# Nanobody variants against an MpsC domain protein

The target was a bacterial Na+-translocating membrane potential-generating system MpsC domain-containing protein.

Target sequence: MSRQIHEFNDIIRKLRKSLFGKGPERIHTVFINDMAISTLYGNLSPSEQFIAKTPAGKEMVITARTRMIQSVYATAAPEGMEKLVNAKFVHLFSDIKIEDDIAVSVFLFDRPIDQSGQIGESMDETRQST

Starting nanobody, numbered sequentially along the chain: QVQLQESGGGLVQPGGSLRLSCIASGRTLIISSFGWFRQVPGKERTFVSGIIFYDGKTYYVNSVKGRFTISRDRAKNTVYLQMNSLKPEDTAVYYCAALSFPASKVYWGQGTQVTVSS

Modelled complex:
Amino acid sequence: MSRQIHEFNDIIRKLRKSLFGKGPERIHTVFINDMAISTLYGNLSPSEQFIAKTPAGKEMVITARTRMIQSVYATAAPEGMEKLVNAKFVHLFSDIKIEDDIAVSVFLFDRPIDQSGQIGESMDETRQST
Amino acid sequence: QVQLQESGGGLVQPGGSLRLSCIASGRTLIISSFGWFRQVPGKERTFVSGIIFYDGKTYYVNSVKGRFTISRDRAKNTVYLQMNSLKPEDTAVYYCAALSFPASKVYWGQGTQVTVSS
Repeated sequence: MSRQIHEFNDIIRKLRKSLFGKGPERIHTVFINDMAISTLYGNLSPSEQFIAKTPAGKEMVITARTRMIQSVYATAAPEGMEKLVNAKFVHLFSDIKIEDDIAVSVFLFDRPIDQSGQIGESMDETRQST
Repeated sequence: QVQLQESGGGLVQPGGSLRLSCIASGRTLIISSFGWFRQVPGKERTFVSGIIFYDGKTYYVNSVKGRFTISRDRAKNTVYLQMNSLKPEDTAVYYCAALSFPASKVYWGQGTQVTVSS
């Protein structure tokens, strides 16, 4: 994992901890063209796990988290992210699989974020698990 | 800090109705969602219903769907639980709960007794 990707994950982890009191247990990120695609594992806090003991409570917790994430990203990137990738943040697309506590975030930027240039963009396609 | 106060509990006959209220007070209003939990002696609190405070989306456990309605008044920082067609098995202490960001902490009220009996 490159130093840049490691720092990107740290920015995500810090933001999630500040928003929810707990960061994800594990993050896996790939950069491809103008996107950072992050998979986040183990997101729910102990308080949220207590509420989520029923299917209805679980659905409510996930929706509350999704709304909070969307509201935070509506106007700005996480602190330090744009400097790290040398690009302007455009959009976040996100979803979560409640059964496995796995979230996906796609960070779209206004230009390619692969610092290794042309060869890095090609290699990113080979790292995707299909 | 957030303080929650419930009201509206009481004694009612089967088939009757009660309306619970929960008002949030304190210094900050960063509450993402409200919920109602209930507890019978010797058991842990269980989720009954919840509402996302921002957009009003509601959630119910199956045992109360069609009988209970949760609603909110954003201007008053208040959430309501309208309980209709009450059954003896609805007898419990009902607690209001608020999920607050950023710490994802749950704040609890003191509880209000609901008793459904002949």

All structures and effects described here came from computational prediction, and binding was never measured.

## The CDR2 and CDR3 contact surfaces

With S32R/Y59N/F101M/S104K, the modelled interface deteriorated relative to the starting design. The variant could not be placed reliably on the target. Originally, binder Y59 lay against target E59 and M60 and hydrogen-bonded to T63, binder F101 met target F20, A64 and M68, and binder S104 bonded to the target's F20 backbone. Losing aromatic surface or adding long cationic side chains could each have been responsible.

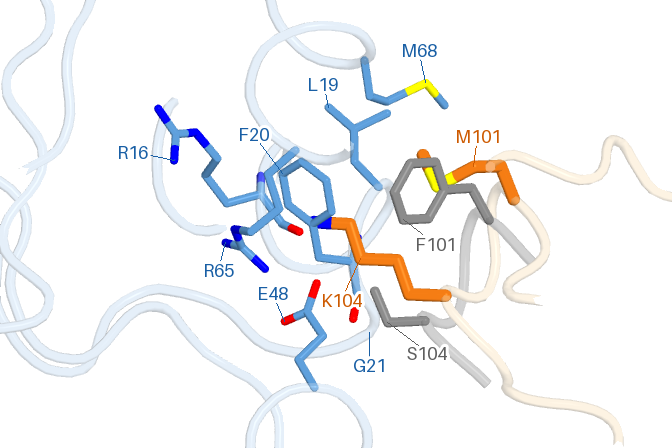
S104K and F101M laid onto the earlier pose near target F20, G21, E48 and M68, with old side chains gray, new ones orange and target residues blue. Only one of the repeated predictions is pictured each time, with dashes for its possible hydrogen bonds; the discussion ignores those that don't recur across predictions.

G50M/I52N/S104H/V106D also made the modelled interface deteriorate, leaving its geometry uncertain. Binder I52 had covered target M60, T63 and A64, and binder V106 had rested on target S47 and I51. Polar replacements plausibly suited these largely nonpolar patches poorly, although the added bulk at binder positions 50 and 104 may also have mattered.

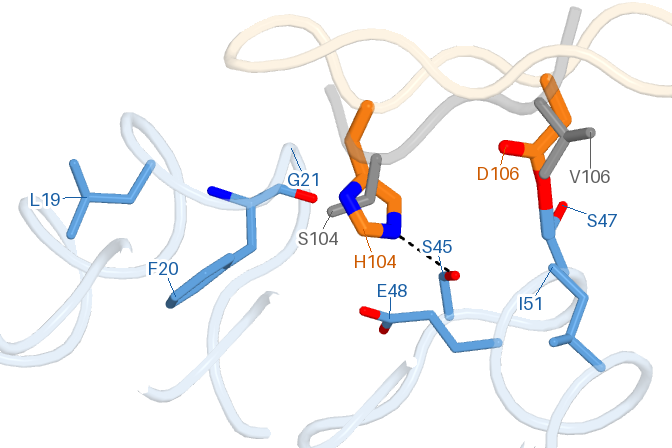
S104H and V106D near target F20, G21, S47, E48 and I51.

The modelled interface deteriorated with Y59E/F101L, and no dependable pose emerged. Both mutations removed a contacting aromatic ring, and the new glutamate would have faced target E59, possibly causing repulsion. Their effects could not be separated, and the starting design remained the current lead.

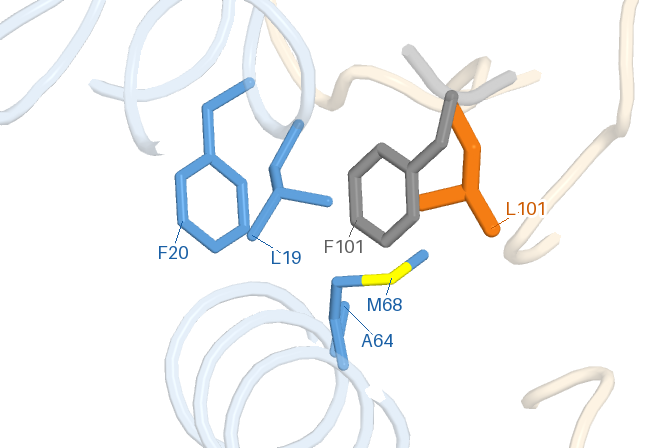
F101L beside target L19, F20, A64 and M68.

## The CDR2 turn and the CDR3 loop

Y54A improved the modelled interface and became the current lead. Neither tyrosine nor alanine at this CDR2 position touched the target consistently, and binder V106 even lost its contact with target I51. The contacts therefore did not explain the gain.

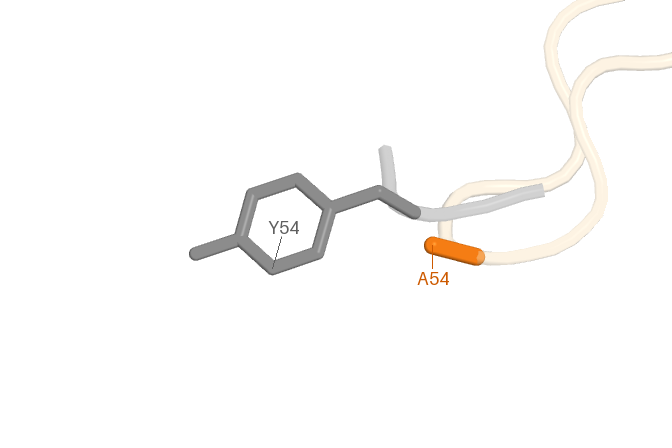
Y54A, with no target residue close enough to be drawn.

When P102A/A103L was introduced, the modelled interface deteriorated. Binder P102 had rested on target L19, whereas alanine only grazed L19 and G21, and the leucine at 103 found no stable partner. Binder F101 gained a backbone hydrogen bond to target G21 and contact with E48 but left M68, while binder S104 lost its bond to target F20. The loop apparently shifted, though neither mutation could be singled out.

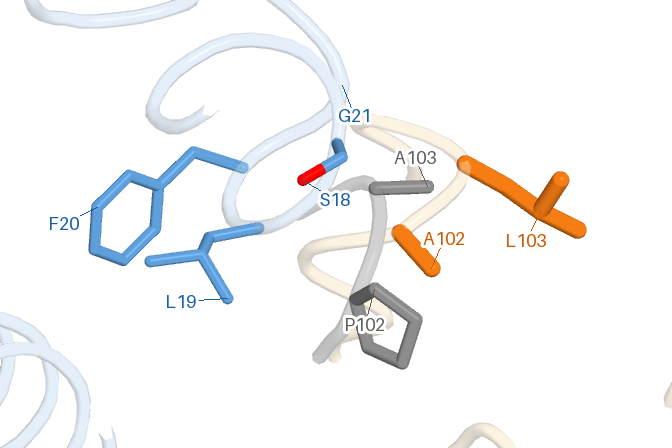
P102A and A103L beside target S18, L19, F20 and G21.

A large deterioration of the modelled interface followed D55N/F101L/A103L/S104A, which had no reliable placement. Asparagine could not preserve the salt bridge from binder D55 to target R67, and leucine removed the ring that lay against target F20, A64, R65 and M68. Alanine at 104 also removed a hydrogen-bonding hydroxyl, but which of these changes mattered was unresolved.

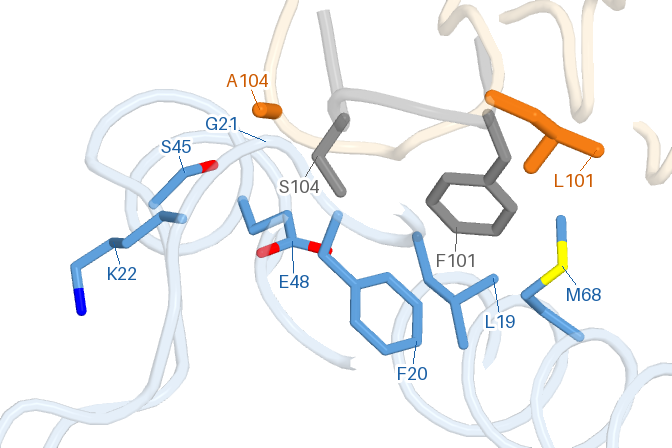
S104A and F101L near target F20, G21, E48 and M68.

P102S/V106L improved the modelled interface greatly and became the current lead. Binder V106 had contacted target S47, whereas L106 reached target I51 and formed a backbone hydrogen bond to S47. The longer leucine may have fitted this helix surface better. Binder S102 only brushed target L19 and G21, and binder S104 lost its hydrogen bonds to target F20 and E48. Meanwhile, binder F47 gained contact with target I51, and binder F101 gained contact with target E48 and a backbone bond to G21. Similar changes around F101 had accompanied P102A/A103L, so they alone were unlikely to explain the gain.

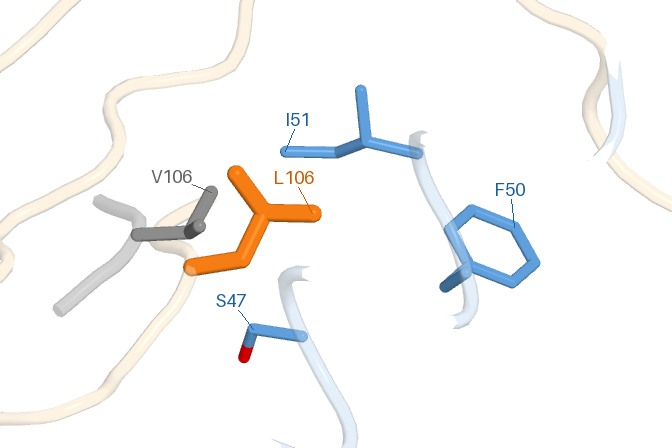
V106L beside target S47, F50 and I51.

## Contacts along the target helices

D55E left the modelled interface essentially unchanged and was not retained. Glutamate, like aspartate, lay against target R67 and formed a salt bridge with it. The flexible arginine apparently accommodated either length of acidic side chain.

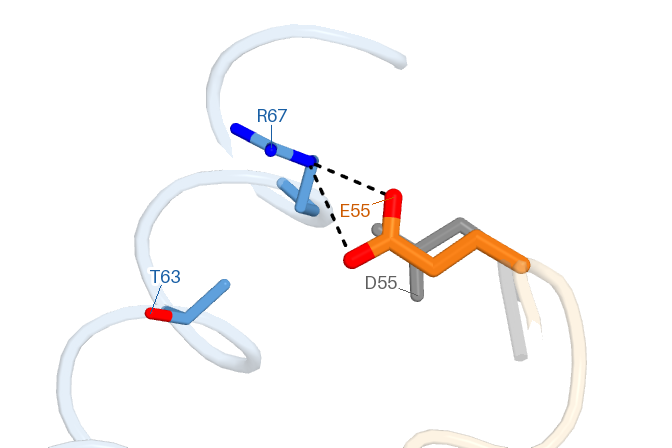
D55E beside target T63 and R67.

Under G50K/L99G, the modelled interface deteriorated sharply, and the binder's position became uncertain. Binder G50 had just touched target M60, and binder L99 had lain against target I51. A lysine may have crowded the first site, as methionine might have done earlier, while glycine removed the nonpolar side chain from the second.

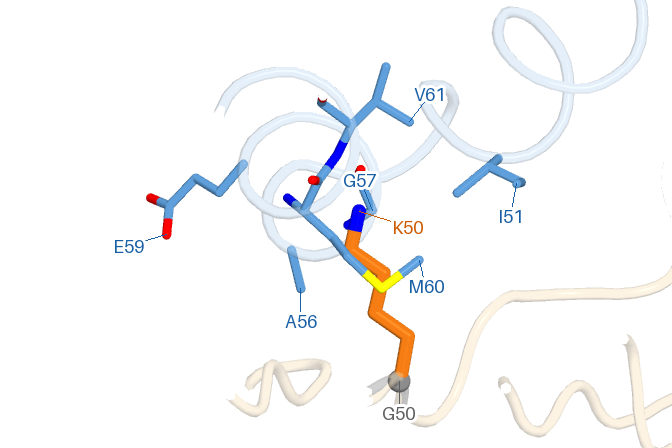
G50K laid onto the earlier pose near target I51, A56, G57 and M60.

F101W made no appreciable difference to the modelled interface, so the current lead kept phenylalanine. Tryptophan preserved the contacts with target F20, A64, R65 and M68 and the backbone bond to G21, and it hydrogen-bonded to target E48 where phenylalanine had simply rested against it. The site thus accepted either ring. Methionine and leucine had appeared only in variants that deteriorated, consistent with an aromatic preference, although neither was tested alone.

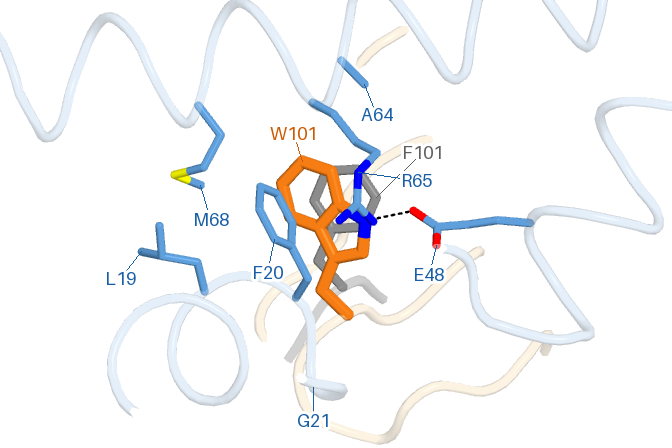
F101W among target F20, G21, E48, A64, R65 and M68.

The modelled interface deteriorated markedly with L106S, and no trustworthy pose remained. Binder L106 had covered target I51 and made a backbone hydrogen bond to S47. Serine has the same backbone groups, so this isolated mutation suggested that the nonpolar side chain was what mattered, in keeping with the earlier variant containing V106D.

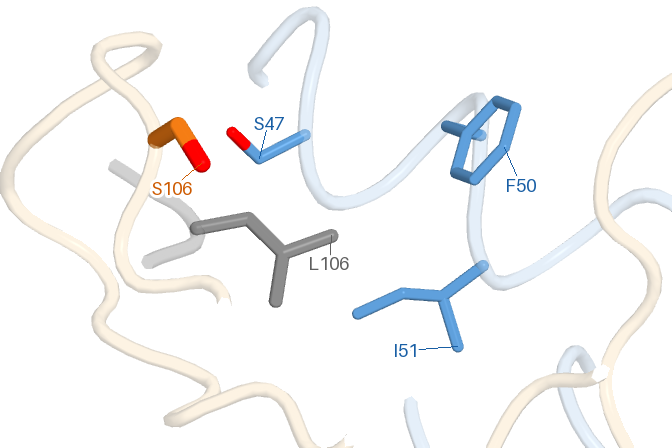
L106S laid onto the earlier pose beside target S47, F50 and I51.

## CDR3 near target G21, and CDR1

A103R/S104A improved the modelled interface and was carried forward. Binder position 103 had no persistent target contact before or after, and A104 sat against target G21 as serine had. The serine's hydrogen bonds were already gone in the current lead, so its hydroxyl was probably dispensable. Binder S102 gained a backbone hydrogen bond to target L19, suggesting a better-seated loop, though neither mutation could be credited individually.

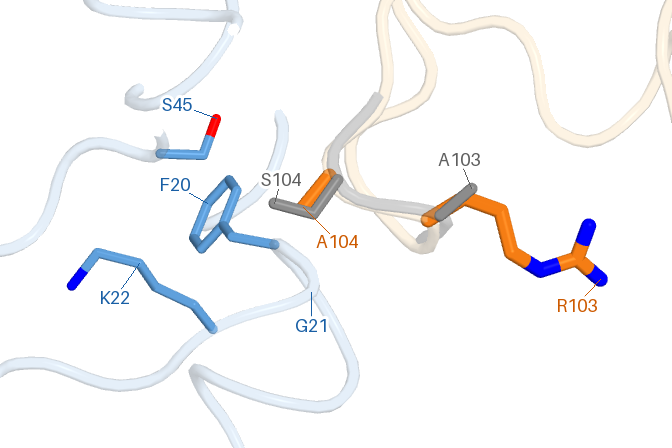
S104A and A103R near target F20, G21, K22 and S45.

A further improvement in the modelled interface came with L29D/S33V/F34M/K105T, which became the current lead. Binder V33 contacted target M60 as serine had, and its nonpolar side chain may have suited methionine better. Binder position 29 stayed out of steady contact, M34 lost the phenylalanine's faint touch on target M60, and T105 grazed target S47 as lysine had. Binder F47 and V61 lost contact with target I51 and T54, respectively. The contacts offered no clear explanation for the gain.

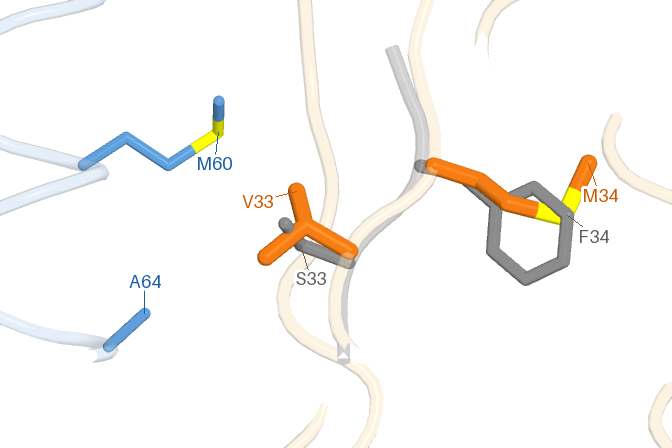
S33V and F34M near target M60 and A64.

## The CDR2 face and the end of CDR3

I52F/L106M caused the modelled interface to deteriorate substantially. Binder F52 kept the contacts with target M60, T63 and A64 and extended to R67, while binder D55 lost its packing against that arginine. Binder M106 retained the leucine's contacts, but binder F37 left target I51, and binder F101 exchanged target R65 for M68. Either the larger ring or the unbranched methionine may have disturbed its neighbours, so preserving nonpolar character was apparently insufficient.

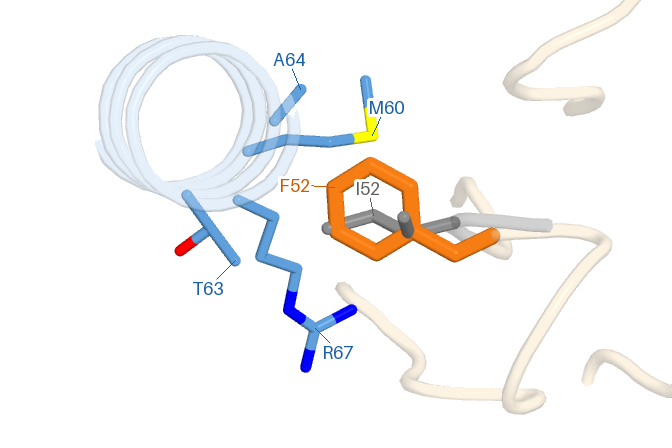
I52F beside target M60, T63, A64 and R67.

With A104H/T105S, the modelled interface deteriorated severely. Binder H104 still touched target G21 and added hydrogen bonds to the F20 and G21 backbone, while S105 grazed target S47 much as threonine had. The contacts did not account for the loss. Every variant with histidine or lysine at 104 had deteriorated, hinting at limited room, although each carried other mutations.

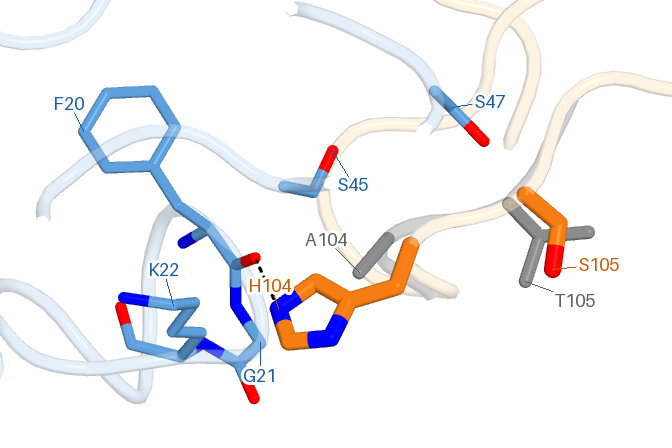
A104H and T105S near target F20, G21, K22, S45 and S47.

The modelled interface was about the same after Y59F, which was not adopted. Phenylalanine still lay against target E59 and M60, and it touched T63 in place of the tyrosine's hydrogen bond. Binder I52 lost contact with target M60. Together with the earlier asparagine and glutamate variants, this suggested that the ring mattered more than its hydroxyl.

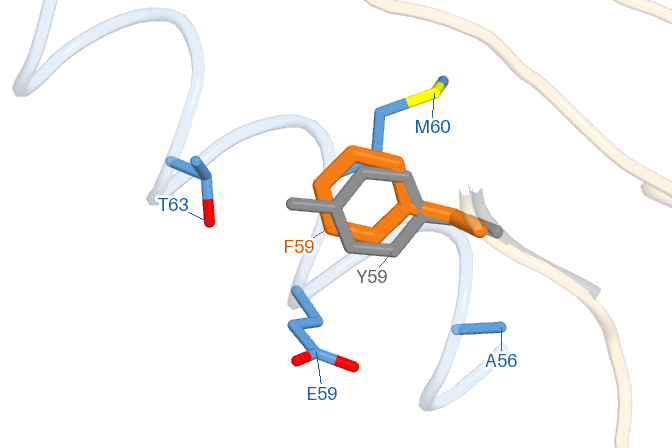
Y59F beside target A56, E59, M60 and T63.

## The interface as a whole

The best design carried L29D/S33V/F34M/Y54A/P102S/A103R/S104A/K105T/V106L. Its modelled interface was greatly improved over the starting design and was predicted with confidence.

Final sequence: QVQLQESGGGLVQPGGSLRLSCIASGRTDIISVMGWFRQVPGKERTFVSGIIFADGKTYYVNSVKGRFTISRDRAKNTVYLQMNSLKPEDTAVYYCAALSFSRATLYWGQGTQVTVSS

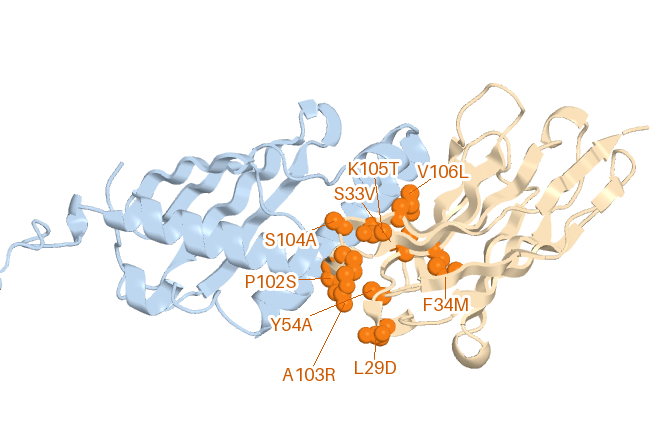
The final complex, with the target pale blue, the binder pale orange and side chains that differ from the start shown as orange spheres.

The predictions favored nonpolar coverage of two helical patches on the target. Target F50 and I51 were covered by binder L99 and L106 together with framework F37 and W108, and leucine at 106 had the most direct support. The patch around target M60, T63 and A64 was met by binder V33, F47, I52 and an aromatic residue at 59. Beside the target's F20–G21 turn, the models favored phenylalanine or tryptophan at binder position 101, a backbone hydrogen bond to G21, and a small residue at 104. Aspartate or glutamate at binder position 55 paired with target R67, and binder E44, which was never varied, paired with target K53.

The clearest change to avoid was a small polar residue at binder position 106. Less certainly, because the mutations came in combinations, the predictions disfavored loss of the rings at 59 and 101, bulky residues at 50 and 104, replacement of I52 with asparagine or phenylalanine, and removal of the L99 side chain. Additional hydrogen bonds did not by themselves ensure a better modelled interface.